Researcher: The target is an ACB domain-containing protein.

Target sequence: MSLDNRFQKVADEIRRLKTKPDDEDLLEIYGLYKQATMGDINRDRSLLSIEDLKGRAKWEAWHLMKGIKQDEAKEQYIYKAQKLIEEIGLK

Starting antibody Fv: VH: EVQLQQSGTVLARPGASVKMSCKASGYTFTDFRMHWVKQRPGQGLEWIGTIYIKSGRGSYNQKFKGKAKLTAVTSASTAYMEVSSLTNEDSAVYYCTRRGSTTGSTFGYWGQGTSVTVSS VL: DVLMTQTPLSLPVSLGDQASISCRSSQSLSGKLALRKLEWYLQKPGQSPKLLIYKASNRDSGVPDRFSGSGSGTDFTLKISRVEAEDLGVYYCFQSFRGHTFGGGTKLEIK

Computed backbone of the complex, before any changes:
Amino acid sequence: MSLDNRFQKVADEIRRLKTKPDDEDLLEIYGLYKQATMGDINRDRSLLSIEDLKGRAKWEAWHLMKGIKQDEAKEQYIYKAQKLIEEIGLK
Amino acid sequence: EVQLQQSGTVLARPGASVKMSCKASGYTFTDFRMHWVKQRPGQGLEWIGTIYIKSGRGSYNQKFKGKAKLTAVTSASTAYMEVSSLTNEDSAVYYCTRRGSTTGSTFGYWGQGTSVTVSS
Amino acid sequence: DVLMTQTPLSLPVSLGDQASISCRSSQSLSGKLALRKLEWYLQKPGQSPKLLIYKASNRDSGVPDRFSGSGSGTDFTLKISRVEAEDLGVYYCFQSFRGHTFGGGTKLEIK
């Protein structure tokens, strides 16, 4: 199975987790997903309101991944997603 | 304040099982996974596994699959670890530990440890 | 899983000395994400381990600034600029980027 097919498979499976992951796990998987699909972050933090705690957390989670090649981000996403599936289970 | 209170010292015979407890307080028990760490006398630290409290599912270091079993009772805010088929190699202090809230560290809060001694 | 090799096993020092503890990973921990999963712990005699450094270089609350963490790739270092008596104990590095593994520990002791 190709890298892209393995990536898409676990991305689909993550939607079927039995319970919602911890916030830390969610932000990490979000950042890896954005890096894997869009590459380096292309949004300016200064355009976000300082009151937008969720938006700023998501920005930081994606910015953390800056410089990781898209294929490497796919591999890291797959690794993280498979651990969450093991720990939580699928519907 | 976060506290993890572990059960007391266990003296056990080879081949038996031991089930130890970790009672959590000062936070919402179901919001965090619980890790377990082993330390043999005079030796280093070794990660055993973690339990995702909401799911009740454990994820284990391969060395401890079949040896350790992680469970939790949410109504009692208590995590448990059972170590089976005891040998001298299982004599250790066992810690429960939770991630740090502000640091995001893996092991921010630690129980006091449960000492298990296996003797023939 | 990434393995962590810690040196030295024992580090005898005089009070006031600088101490340096090394940790080497079996695979490169390159990139911001991998470094954010590198941590240092201190276990004082008779106590549970305690966090010292998270995200490779950030001190936990209450940790004196004489402690510093650094490194990249496969090589990481914990430095204590002036050793005090309360610094004695066993130091462990830890990674959770691939698996969950501790280094073997370094005992800091007075010569």
């Amino acid at each position: 199975m190709s890298l892209d097919n393995r990536f898409q498979k676990v991305a689909d499976e993550i939607r079927r987790l039995k319970t919602k992951p911890d916030d830390e796990d969610l932000l990490e998987i979000y950042g890896l997903y954005k890096q894997a699909t869009m590459g380096d972050i292309n949004r300016d933090r200064s355009l976000l309101s300082i009151e937008d705690l969720k938006g700023r957390a998501k920005w930081e989670a994606w910015h953390l991944m800056k410089g990781i090649k898209q294929d490497e981000a796919k591999e890291q996403y797959i690794y993280k997603a498979q651990k969450l599936i093991e720990e939580i289970g699928l519907k | 304040e976060v506290q993890l209170q572990q059960s007391g010292t266990v003296l056990a015979r080879p081949g038996a099982s031991v089930k130890m407890s970790c009672k959590a307080s000062g936070y919402t028990f179901t919001d965090f996974r619980m890790h377990w760490v082993k330390q043999r006398p005079g030796q280093g630290l070794e990660w055993i596994g973690t339990i995702y409290i909401k799911s009740g599912r454990g994820s284990y270091n391969q060395k401890f699959k079949g040896k350790a079993k992680l469970t939790a009772v949410t109504s009692a805010s208590t995590a448990y670890m059972e170590v089976s088929s005891l040998t001298n190699e299982d004599s250790a202090v066992y810690y429960c530990t939770r991630r740090g809230s502000t640091t995001g560290s893996t092991f921010g809060y630690w129980g006091q440890g449960t000492s298990v001694t296996v003797s023939s | 899983d990434v393995l962590m090799t810690q040196t030295p096993l024992s580090l005898p020092v005089s009070l006031g000395d600088q101490a340096s503890i090394s940790c080497r990973s079996s695979q490169s921990l390159s990139g911001k994400l991998a470094l954010r999963k590198l941590e240092w712990y201190l276990q004082k005699p008779g106590q549970s381990p305690k966090l010292l450094i998270y995200k490779a270089s950030n001190r936990d609350s209450g940790v004196p600034d004489r402690f510093s963490g650094s490194g990249s790739g496969t090589d990481f270092t914990l430095k204590i600029s002036r050793v005090e008596a309360e610094d004695l104990g066993v130091y462990y590095c830890f990674q959770s980027f691939r698996g969950h593994t501790f280094g073997g520990g370094t005992k800091l002791e007075i010569k």

Modeller: Every structure and outcome here is computed, with no binding measured.

Researcher: Numbering each chain sequentially, with H: for heavy, L: for light and target residues unprefixed, what do L:K37→S, L:F97→G and L:R98→K do?

Modeller: The mutant is predicted to bind far worse, with no reliable pose. Originally, L:K37 forms a salt bridge with E28, L:F97 rests against Q76, and L:R98 against Y79. Losing the charge pair or the aromatic ring could matter, but the effects cannot be separated.

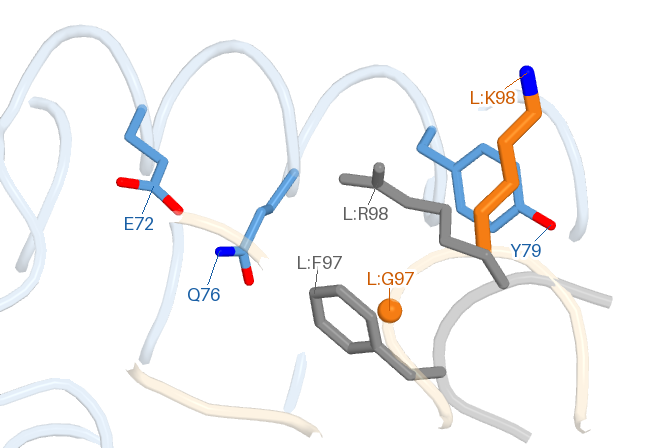
L:F97→G and L:R98→K near E72, Q76 and Y79, with old side chains gray, new ones orange and target residues blue. In every panel, a dashed line is a polar contact in that particular model; the discussion ignores those that don't recur across predictions.

Researcher: What about H:R33→I, H:S55→L and L:R36→Y?

Modeller: The modelled interface deteriorates sharply, and placement becomes uncertain. Isoleucine cannot replace H:R33's salt bridges to D25 and E87, and leucine lacks the hydroxyl of H:S55, which hydrogen-bonds to E87's backbone. L:R36 lies against L64 in the baseline; tyrosine's effect there is unresolved.

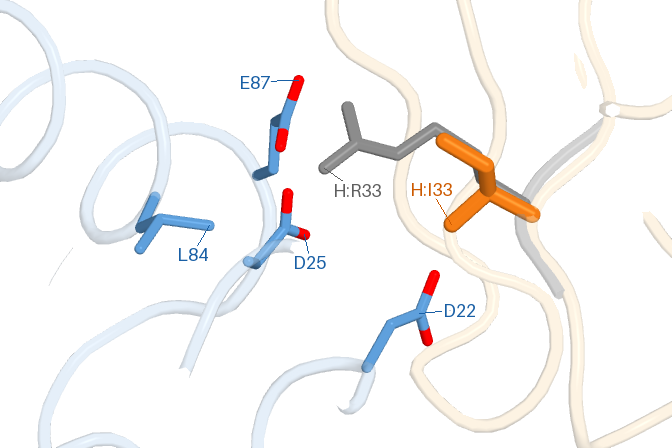
H:R33→I overlaid on the baseline pose, with D22, D25, L84 and E87.

Researcher: And H:R57→S, L:K37→L and L:R98→I?

Modeller: This ranks worse and docks differently. H:R57 in CDR-H2 normally bonds to E86's backbone and lies along E87, I88 and G89; the serine instead meets L64 and K66's backbone. L:L37 has no stable partner, and L:I98 touches L53 rather than Y79. Removing these positive charges may loosen the hold on an acidic surface.

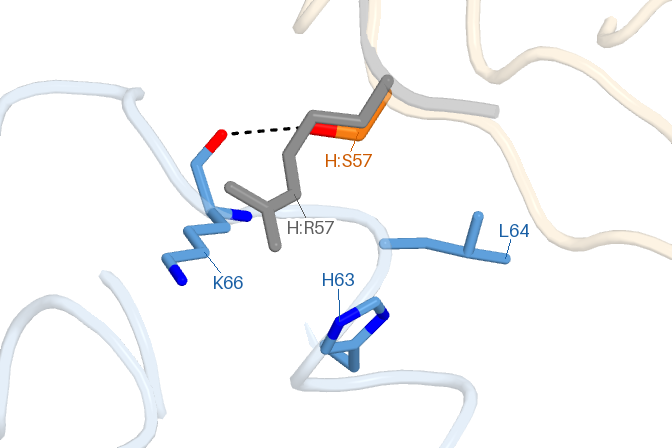
H:R57→S in the mutant's pose, with H63, L64 and K66.

Researcher: How do H:R57→H, H:S59→R and L:R98→Q fare?

Modeller: Predicted binding is much weaker, without a dependable pose. Histidine has less reach than H:R57, glutamine removes the charge beside Y79, and arginine may crowd the spot where little H:S59 meets E87. Any could contribute.

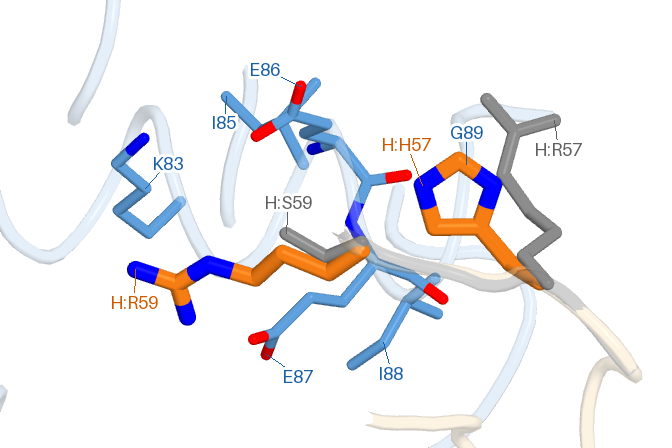
H:R57→H and H:S59→R overlaid on the baseline pose, with K83 and I85 through G89.

Researcher: Suppose we make H:D31→E, H:S55→R and L:K32→T.

Modeller: The mutant is predicted to bind more weakly. H:E31 grazes D22 as the aspartate does, and L:T32 keeps the L64 contact while adding a hydrogen bond to its backbone. H:R55 trades the bond to E87's backbone for one to I88's and reaches T19 and K18, while H:R57 loses I88 and G89. Repulsion from K18 and that disturbed packing may outweigh the gains.

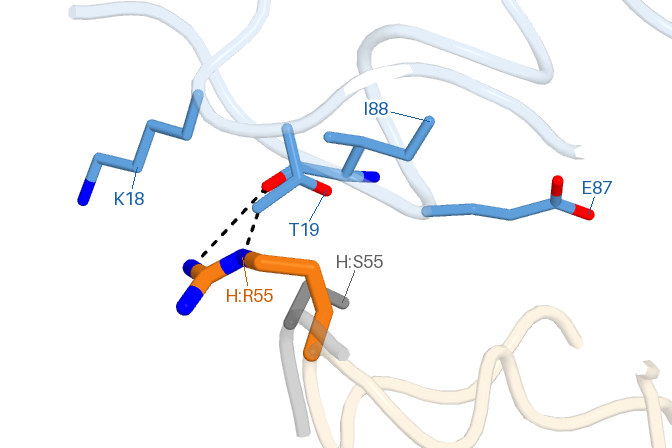
H:S55→R with K18, T19, E87 and I88.

Researcher: What happens with H:S55→G, H:R57→E and L:F97→P?

Modeller: It ranks far worse, and no convincing pose emerges. Glycine removes the hydroxyl near E87, glutamate brings negative charge toward E86 and E87, and proline replaces the aromatic ring against Q76 while constraining CDR-L3. Each is a plausible cost.

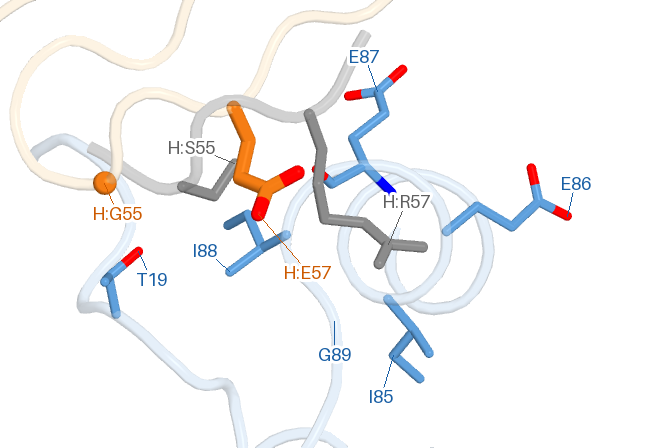
H:R57→E and H:S55→G with T19 and I85 through G89.

Researcher: And L:R36→Y alone?

Modeller: The modelled interface improves, making this the baseline. Both residues in this CDR-L1 position contact L64, but an aromatic ring probably suits leucine better than a charged side chain does. Elsewhere, H:S59 gains a hydrogen bond to E87. This suggests the heavy-chain mutations caused the loss in the earlier mutant containing L:Y36.

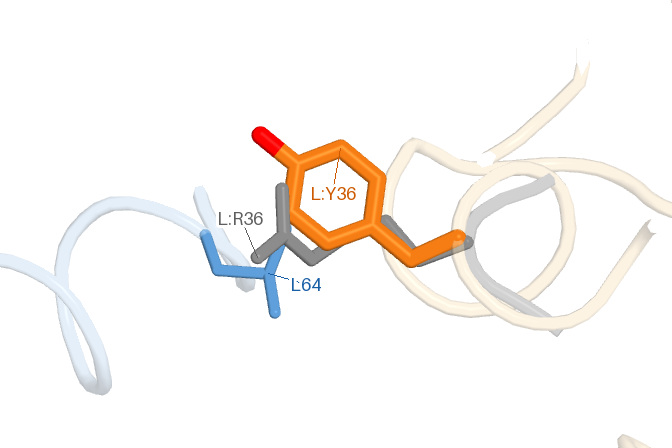
L:R36→Y beside L64.

Researcher: What does H:F32→Y do?

Modeller: It ranks about the same, so the baseline stays. This CDR-H1 phenylalanine only brushes D22, and tyrosine makes no lasting target contact, so the added hydroxyl apparently has little to offer.

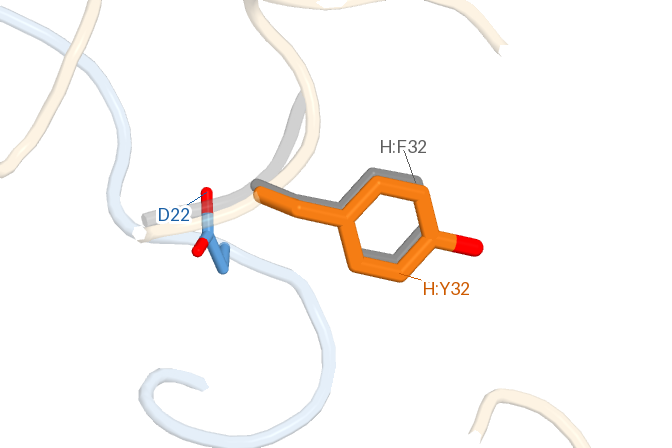
H:F32→Y near D22.

Researcher: What if H:F32→Y comes with L:L33→Y and L:D60→A?

Modeller: That mutant is predicted to bind more tightly, and all its mutations enter the baseline. L:L33 touches E28 and M65; tyrosine keeps those, hydrogen-bonds to E28, and extends to L32, L64, I68 and Q76. H:G104's backbone also gains a bond to E24, and L:K37 no longer sits close to K80's like charge, though H:K54 loses T19.

A ring covering hydrophobic residues while its hydroxyl meets an acid is the likeliest explanation, since H:Y32 merely skims D22 and position L:60 makes no steady contact either way. However, no mutant isolates L:Y33.

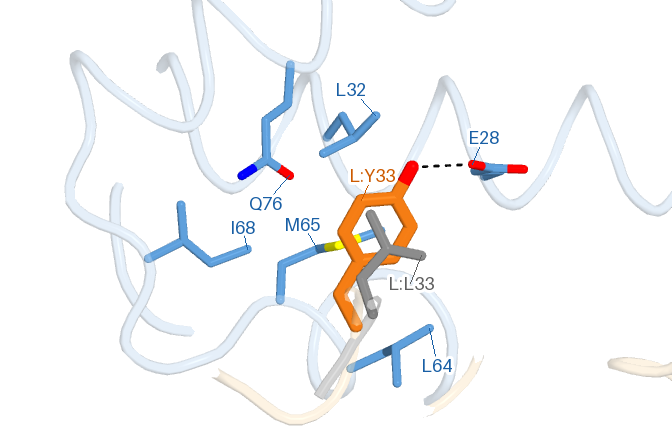
L:L33→Y with E28, L32, L64, M65, I68 and Q76.

Researcher: How about H:D31→M?

Modeller: Predicted binding is far worse. The aspartate only grazes D22, and methionine has no regular partner. In CDR-H3, H:R99 loses its packing against E24, and H:G104 its bond to that residue. The effect may be indirect, as the local contacts do not explain its size.

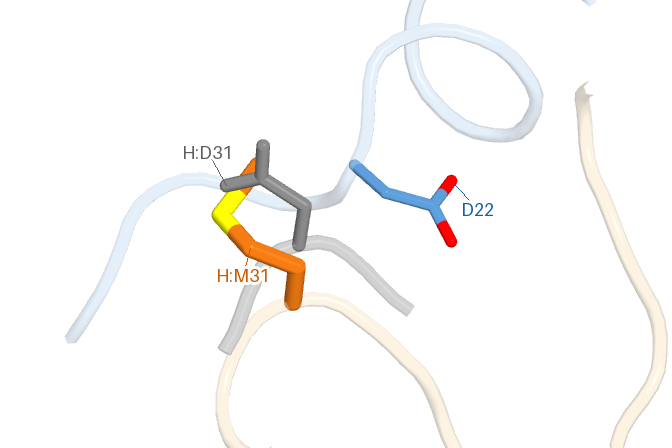
H:D31→M near D22.

Researcher: And H:Y32→F, H:S59→R and L:K37→Y?

Modeller: The modelled interface deteriorates greatly, and the pose changes. H:R59 loses serine's hydrogen bond and packing with E87, while L:Y37 gives up the E28 salt bridge and lies against Y79 and K83. H:F32 has no steady contact. Since the earlier swap at H:32 was neutral, the other mutations are likelier causes.

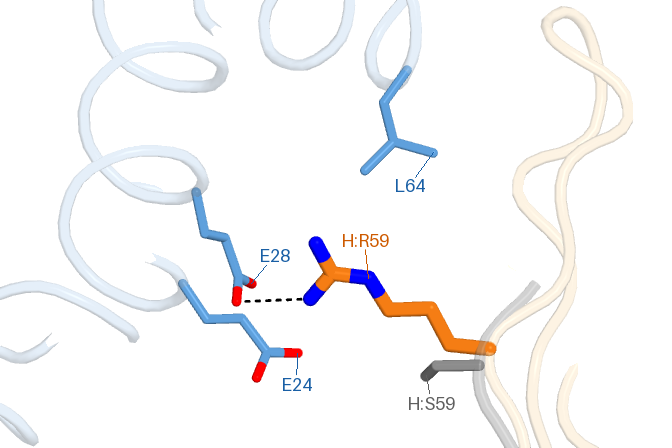
H:S59→R in the mutant's pose, with E24, E28 and L64.

Researcher: What does L:K37→M do by itself?

Modeller: It ranks far worse. Methionine is similarly long but uncharged, and faint contact with E28 and K80 replaces the salt bridge. H:Y52 loses packing with D22, and H:R99 with E24. New backbone bonds from L:S96 to K80 and L:F97 to Q76 do not compensate, suggesting that the charge pair with E28 anchors the interface.

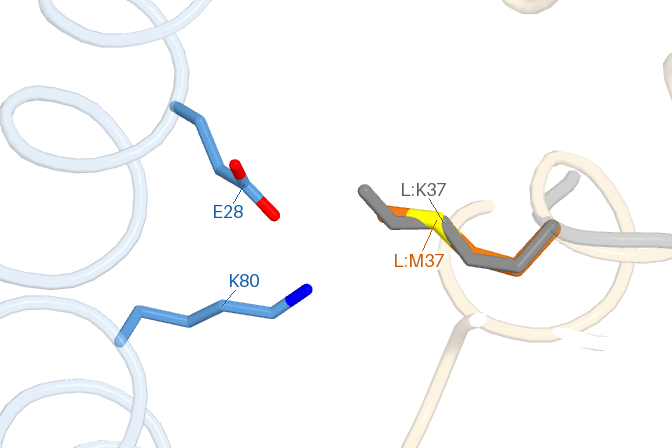
L:K37→M with E28 and K80.

Researcher: And H:Y52→K?

Modeller: The mutant is predicted to bind much more weakly. Tyrosine nestles against P21, D22, E87 and I88, hydrogen-bonding to D25 and D22's backbone. Lysine forms salt bridges with D25 and E87 but loses P21 and I88. The pose shifts, H:R33 swaps E87 for D22 and E24, and H:S55 loses its bond to E87. Even among acids, added charge seems a poor substitute for the ring's fit.

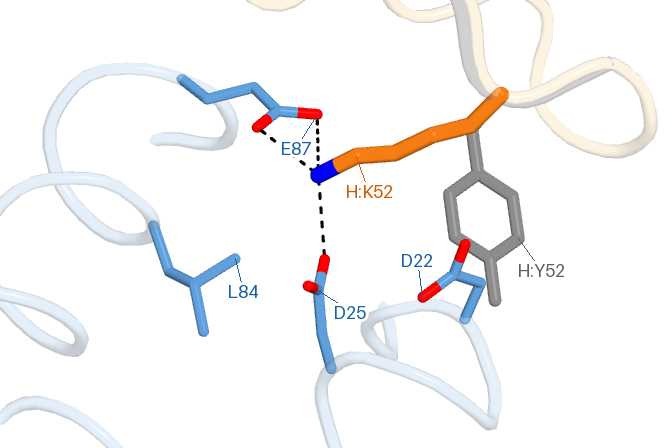
H:Y52→K in the mutant's pose, with D22, D25, L84 and E87.

Researcher: What about H:D31→E, H:R33→S and H:T50→S?

Modeller: This ranks much worse. H:S33 cannot maintain the salt bridges to D25 and E87, H:E31 drifts off D22, and H:S50 skims E87 as threonine does. H:Y52 loses P21 and its bond to D22's backbone, and H:S59 its packing with E87, although L:F97 gains a backbone bond to Q76. Losing arginine is the probable cause, but it is not isolated.

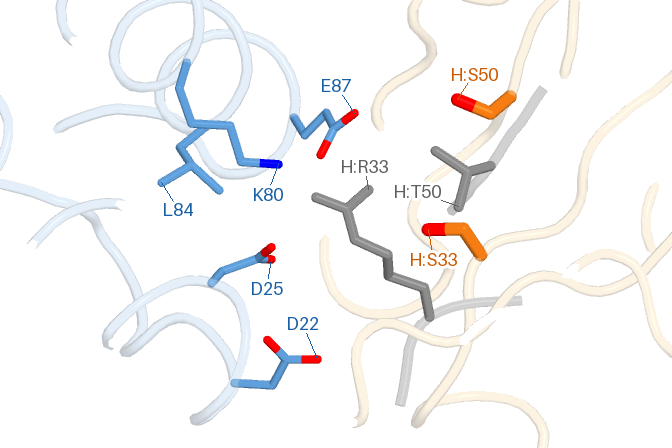
H:R33→S and H:T50→S with D22, D25, K80, L84 and E87.

Researcher: How do H:S59→G, L:K37→G and L:F97→Y fare?

Modeller: The modelled interface is far poorer, with no trustworthy pose. The glycines remove the side chains that bond to E87 and E28, which could be enough. The effect of tyrosine beside Q76 remains unknown.

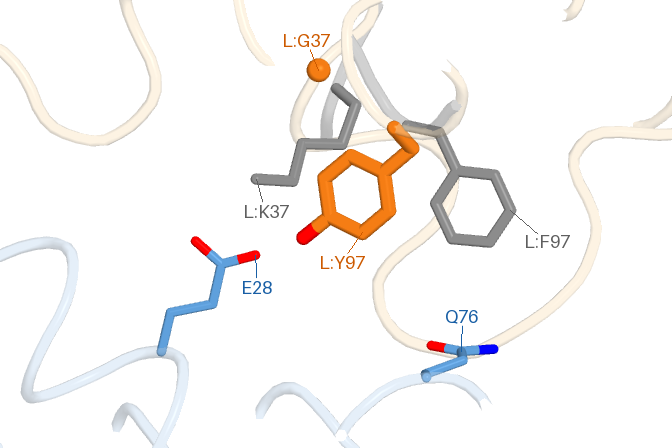
L:F97→Y and L:K37→G overlaid on the baseline pose, with E28 and Q76.

Researcher: Which design is best overall?

Modeller: The one carrying H:F32→Y, L:L33→Y, L:R36→Y and L:D60→A. It ranks far better than the start and has a confidently predicted interface.

Final sequence: VH: EVQLQQSGTVLARPGASVKMSCKASGYTFTDYRMHWVKQRPGQGLEWIGTIYIKSGRGSYNQKFKGKAKLTAVTSASTAYMEVSSLTNEDSAVYYCTRRGSTTGSTFGYWGQGTSVTVSS VL: DVLMTQTPLSLPVSLGDQASISCRSSQSLSGKYALYKLEWYLQKPGQSPKLLIYKASNRASGVPDRFSGSGSGTDFTLKISRVEAEDLGVYYCFQSFRGHTFGGGTKLEIK

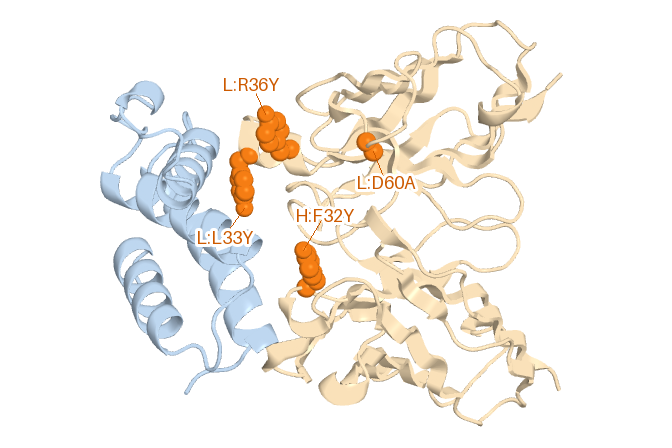
The final complex, with the target pale blue, the binder pale orange and side chains differing from the start as orange spheres.

Researcher: What does this target want from a binder?

Modeller: The predictions favor positive side chains facing its helical acids: L:K37 at E28, H:R33 at D25 and E87, and H:R99 at E24. They favor tyrosine at H:52, spanning P21 and I88, and at L:36 against L64, and probably at L:33, covering the patch around M65 while bonding to E28.

With weaker support, they favor small hydroxyl side chains at H:55 and H:59 beside E87, arginine along that stretch at H:57, and keeping L:F97 and L:R98 against Q76 and Y79. Those positions change only in combined mutants.

The clearest things to avoid are neutralizing L:K37, trading H:Y52's ring for a charge, and assuming that a peripheral residue such as H:D31 is free to change.